Mutating a nanobody against a PPC domain protein

The nanobody covered a helix on its target, a PPC domain-containing protein from the Terrabacteria group, along with neighboring loops and part of a strand. This surface mixed small nonpolar residues with charged ones.

Target sequence: MRVSTTSAGKVVLVRFDPDEDLLVGLRGAVEAAGLRQAAIVSGVGSLRRFRAHVVGKPELPTVDKFFQGEGPYDILAVTGLVIASRVHAHITVANTERTLGGHLEEGCRVLTFAVVTLLELPEAEIAGWDSVGPLR

Starting nanobody: EVQLVESGGGLVQPGRSLTLSCAASGFISDDYYMGWYRQAPGKQRELVAAIVGNIEIYADSVKGRFTISRDNAKNSIYLQMNSLRPEDTALYYCARGEYEEGGGLKKVWGQGTQVTVSS

All structures here were computed, so every effect on binding is a prediction rather than a measurement. Numbering runs sequentially along each chain, and residues belong to the nanobody unless assigned to the target. The starting design served as the first lead.

The first variant changed Y to W at position 33, I to R at 55, I to H at 57 and R to E at 96. Y33 had touched target G28, E31 and A32; I55, target E20 and V24; and I57, target G28 and A32. R96 had grazed target E31. Under these mutations, predicted affinity went down. No reliable pose emerged to explain why, and the starting design was kept.

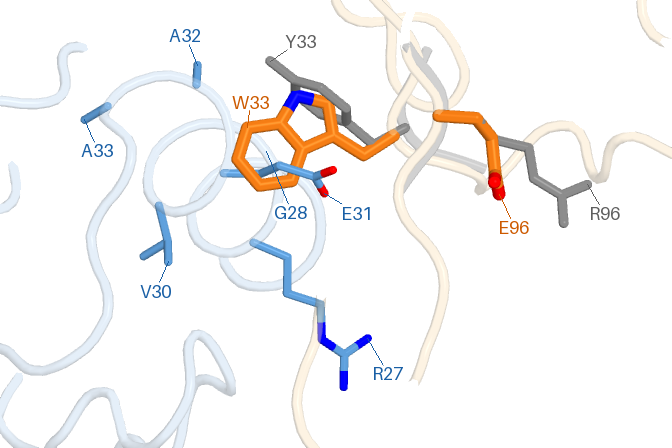
Y to W at 33 and R to E at 96 (old gray, new orange), with target R27, G28 and V30 through A33 in blue. In every panel, a dashed line is a polar contact in that particular model; some don't hold up in repeat predictions, and the text doesn't count them.

Next came Y to F at position 33 and Y to W at 99. Y33 had lain against the target helix, while Y99 had no steady partner. The prediction for this pair was that binding was sharply up, making it the current lead. F33 packed against target E31, and W99 against target R27. Target E31 gained a hydrogen bond from Y37 and a salt bridge from K107 but lost its bond to the G97 backbone, and I57 left target A32. Tryptophan's broad ring may have suited the arginine, and dropping the hydroxyl at 33 may have let the glutamate change partners, but neither mutation was tested alone.

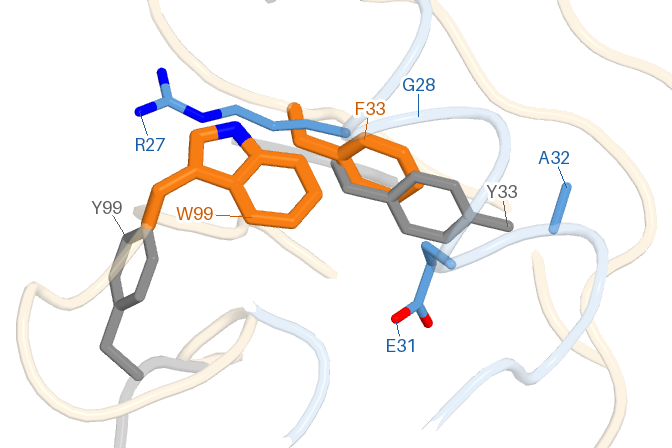
Y to F at 33 and Y to W at 99, with target R27, G28, E31 and A32.

The third variant changed F to V at position 33, N to V at 54, I to T at 57 and G to D at 104. F33 and I57 had touched target E31 and G28, while N54 and G104 had hydrogen-bonded to the backbones of target D19 and A84. The modeled interaction lost much of its strength against the current lead. Its pose was uncertain, though smaller side chains may have covered the helix poorly.

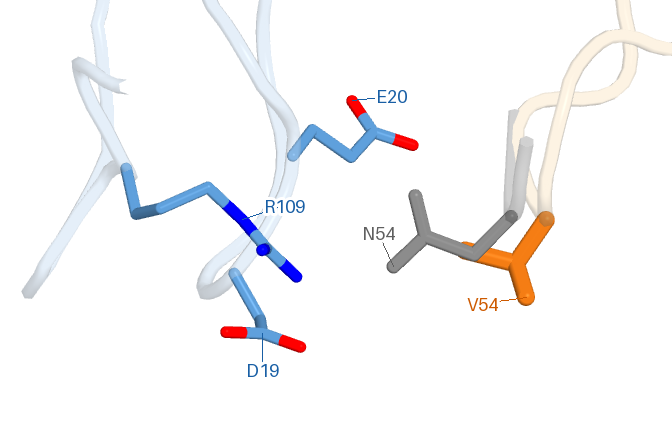
N to V at 54, with target D19, E20 and R109.

The fourth changed G to D at positions 53 and 102. G53 had no lasting contact, and G102 had brushed target R86. Given these mutations, predicted binding rose, and both were carried forward. D53 formed a salt bridge with target R109, and D102 rested against target R86. Placing carboxylates near positively charged arginines probably helped, although their separate contributions were unknown.

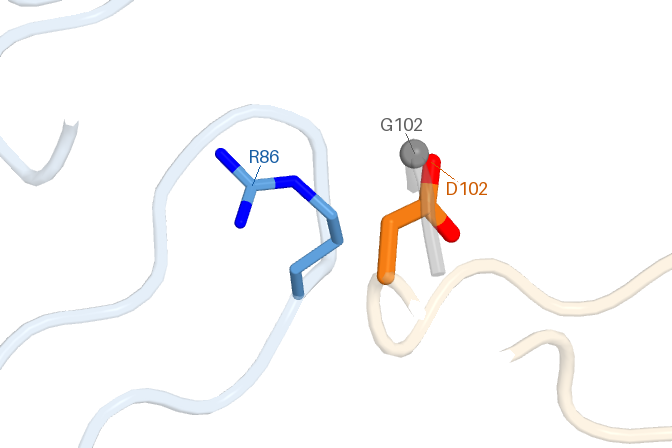
G to D at 102, with target R86.

The fifth changed D to Y at position 53, N to T at 54, I to L at 55 and K to R at 107. D53 and K107 had formed salt bridges with target R109 and E31, N54 had bonded to target D19, and I55 had covered target E20 and V24. Against the current lead, this variant was predicted to bind far more weakly. Y53 met target E20, D21, V24 and G25, L55 moved to target A32, and T54 and R107 made only glancing contacts. Although D31 picked up target R109, target E31 lost its salt bridge and its bond to Y37, suggesting a shifted, poorer fit.

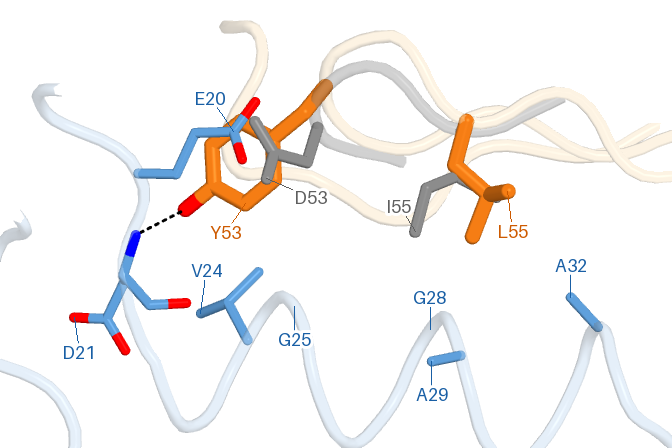
D to Y at 53 and I to L at 55, with target E20, D21, V24, G25 and A32.

The sixth changed D to E at position 30 and D to K at 31, neither of which had held a steady contact. Under these mutations, predicted affinity held about steady, and the current lead stayed. The new side chains also found no partner, which may explain why even a charge reversal was tolerated.

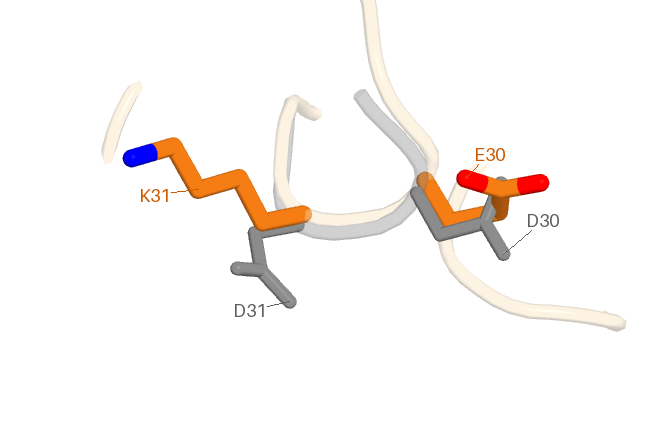
D to E at 30 and D to K at 31, with no target residue near enough to draw.

The seventh changed N to W at position 54, I to V at 55, D to S at 102 and G to D at 103. N54 and I55 had engaged target D19, E20 and V24, D102 had touched target R86, and G103 had skimmed target R27 and R86. The computed call was that binding was far down. No dependable pose resulted, but bulky tryptophan may have been a poor substitute for asparagine's hydrogen-bonding amide.

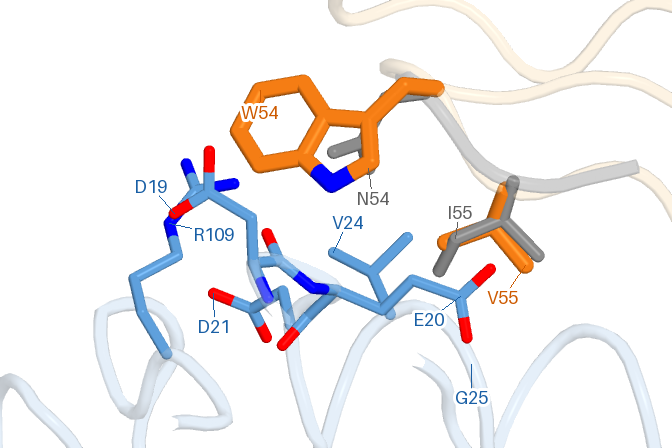
N to W at 54 and I to V at 55, with target D19, E20 and V24.

The eighth changed V to L at position 52 and D to Y at 102, which had contacted target V24 and R86, respectively. The predicted interaction lost strength against the current lead. L52 still met target V24, but Y102 only grazed target R86 and S131. A new hydrogen bond from the E101 backbone to target R86 apparently did not compensate.

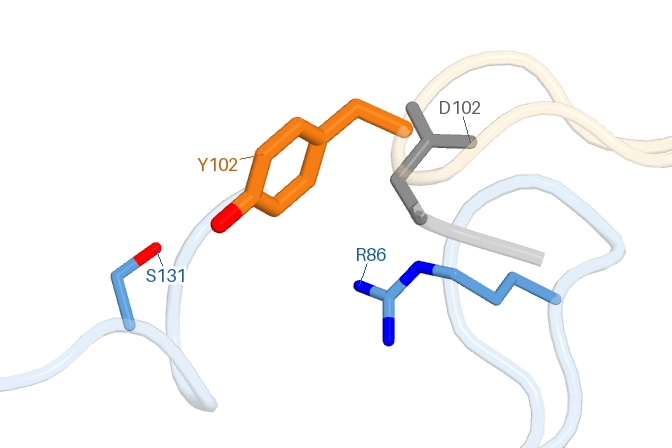
D to Y at 102, with target R86 and S131.

The ninth combined V to L at position 52, I to F at 55, G to K at 103 and G to S at 104. V52 and I55 had shared target V24, and both glycines had brushed target R86. Given this set, predicted binding dropped steeply. The variant could not be placed reliably, leaving crowding at the helix or repulsion between lysine and arginine as guesses.

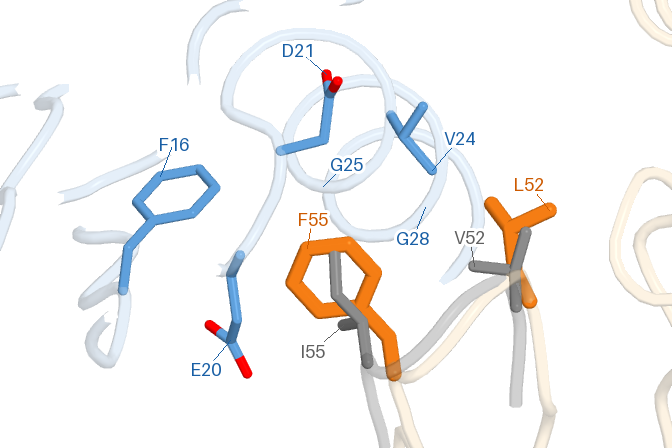
V to L at 52 and I to F at 55, with target E20, V24, G25 and G28.

The tenth changed N to G at position 54, I to V at 57, G to A at 104 and K to I at 107. Their respective target partners had been D19, G28, R86 (lightly) and E31. Compared with the current lead, the variant was expected to bind more weakly. V57 touched target G28 and A32, L47 reached target E31, and A104 replaced D102 against target R86. G54 and I107 had no steady contacts, so lost polar bonds probably outweighed the added packing.

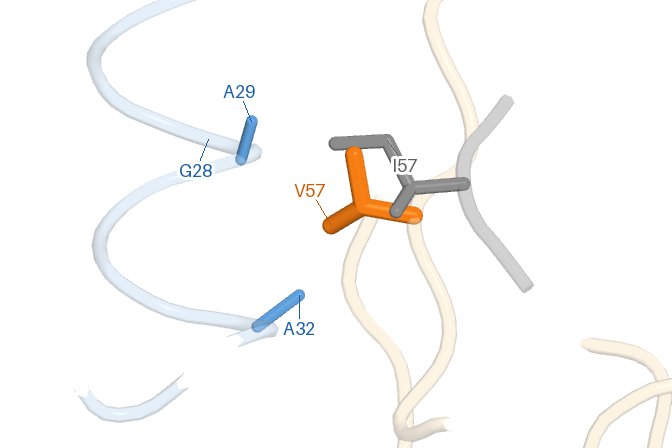
I to V at 57, with target G28, A29 and A32.

The eleventh changed F to L at position 33, I to L at 57, D to S at 102 and L to F at 105. F33 and L105 had rested on target E31, I57 on target G28, and D102 on target R86. Under these mutations, computed affinity went down. L57 and F105 kept those contacts, and W99 added target G28. However, L33 only skimmed the helix and S102 lost its partner, either of which could explain the decline.

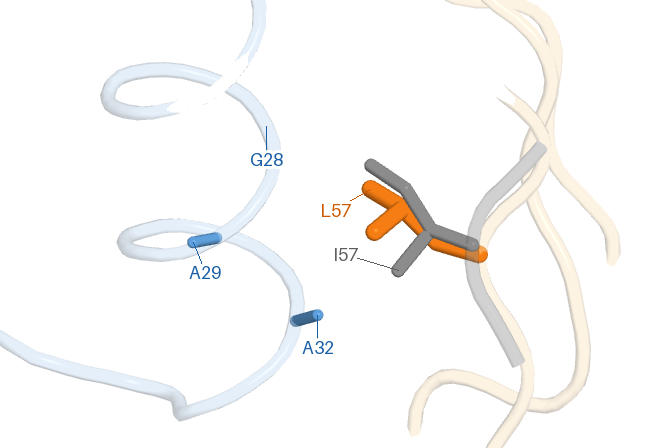
I to L at 57, with target G28, A29 and A32.

The twelfth changed I to R at positions 55 and 57, which together had covered target E20, V24 and G28. The prediction was that binding was heavily down, and no trustworthy pose emerged. Despite the acidic residues nearby, this largely nonpolar stretch probably could not accommodate long, charged side chains.

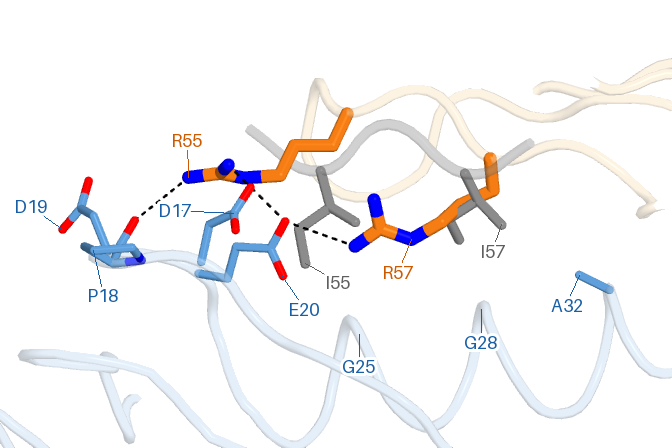
I to R at 55 and 57, with target D19, E20, G25, G28 and A32.

The thirteenth changed N to M at position 54, I to Y at 57, D to T at 102 and L to I at 105. These had contacted target D19, G28, R86 and E31, respectively. The modeled interaction lost a great deal of strength against the current lead. Y57 packed along the helix and bonded to the backbones of target G25 and A29, F33 gained packing, and I105 kept target E31. Yet M54 and T102 scarcely reached the target, and the hydrogen bonds of N54 and Y37 were gone, losses that plausibly mattered more.

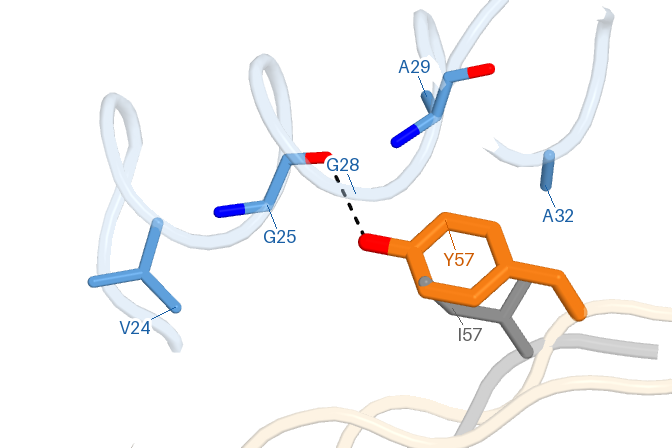
I to Y at 57, with target V24, G25, G28, A29 and A32.

The fourteenth changed I to T at position 28, which had no stable contact, and G to A at 104, which had grazed target R86. Given this pair, predicted binding dropped. A104 packed against target R86 while T28 stayed unengaged, so the contacts did not explain the loss.

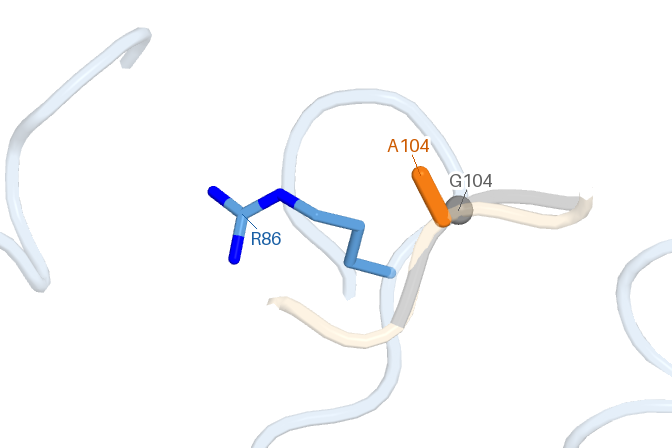
G to A at 104, with target R86.

The fifteenth changed D to K at position 31, E to R at 98, E to D at 101 and G to A at 104. G104 had brushed target R86, and the others had no steady partners. This variant was predicted to bind more tightly than the current lead, and replaced it. A104 took over packing on target R86 from D102, while K31, R98 and D101 made no lasting contacts. Reduced negative charge may have suited the target's acidic patches, but the contacts left the gain unexplained, since A104 had also appeared in variants that fared worse.

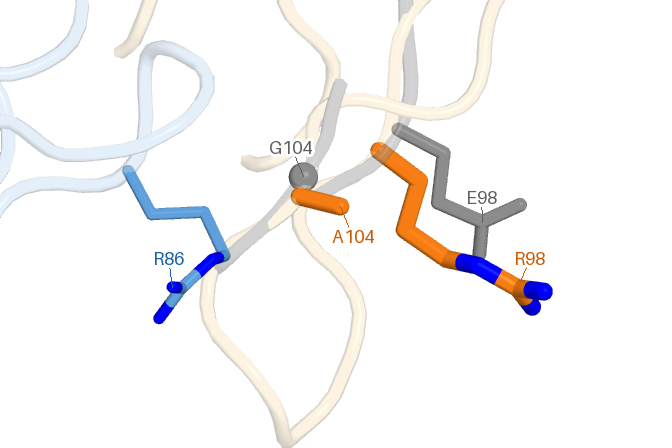
G to A at 104 and E to R at 98, with target R86.

The sixteenth changed V to I at position 52, D to G at 53, E to D at 56 and D to N at 102. V52 had touched target V24, D53 had paired with target R109, E56 had been free, and D102 had grazed target R86. Under these mutations, predicted affinity went down. I52, D56 and N102 behaved like their predecessors, leaving the lost salt bridge at 53 as the likeliest cause.

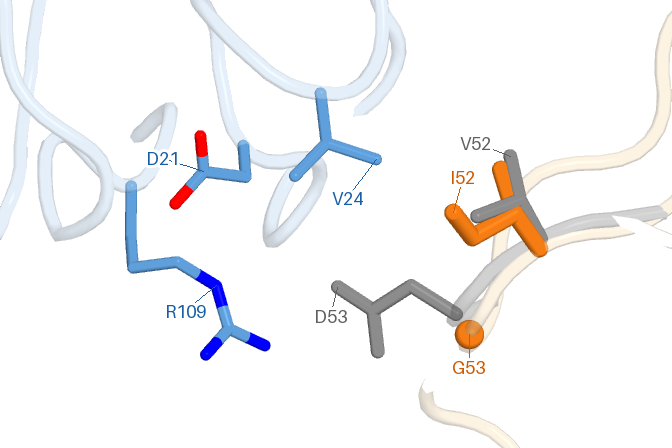
V to I at 52 and D to G at 53, with target D21, V24 and R109.

The best design was the fifteenth variant, which differed from the start by K31, F33, D53, R98, W99, D101, D102 and A104. It had a confidently modeled interface and was predicted to bind far better than the starting nanobody.

Final sequence: EVQLVESGGGLVQPGRSLTLSCAASGFISDKYFMGWYRQAPGKQRELVAAIVDNIEIYADSVKGRFTISRDNAKNSIYLQMNSLRPEDTALYYCARGRWEDDGALKKVWGQGTQVTVSS

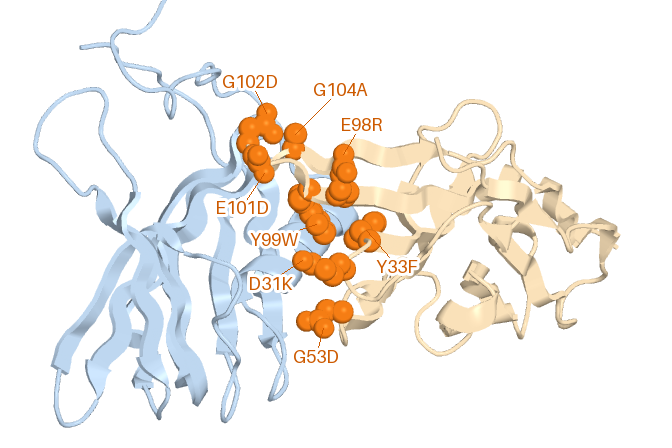
The final complex, with the target pale blue, the nanobody pale orange and its mutated side chains as orange spheres.

The predictions favored surrounding target E31 with nonpolar F33 and L105, a hydrogen bond donor at Y37 and a positive charge at K107. They also favored tryptophan at 99 against target R27, aspartate at 53 facing target R109, and asparagine at 54 beside target D19. Aliphatic L47, V52, I55 and I57 covered the helix at target V24, G28 and A32, and small A104 met target R86. Although mutations always came in groups, the predictions argued against charged or aromatic residues at 55 and 57, aliphatic ones at 33, and trading polar bonds for extra packing.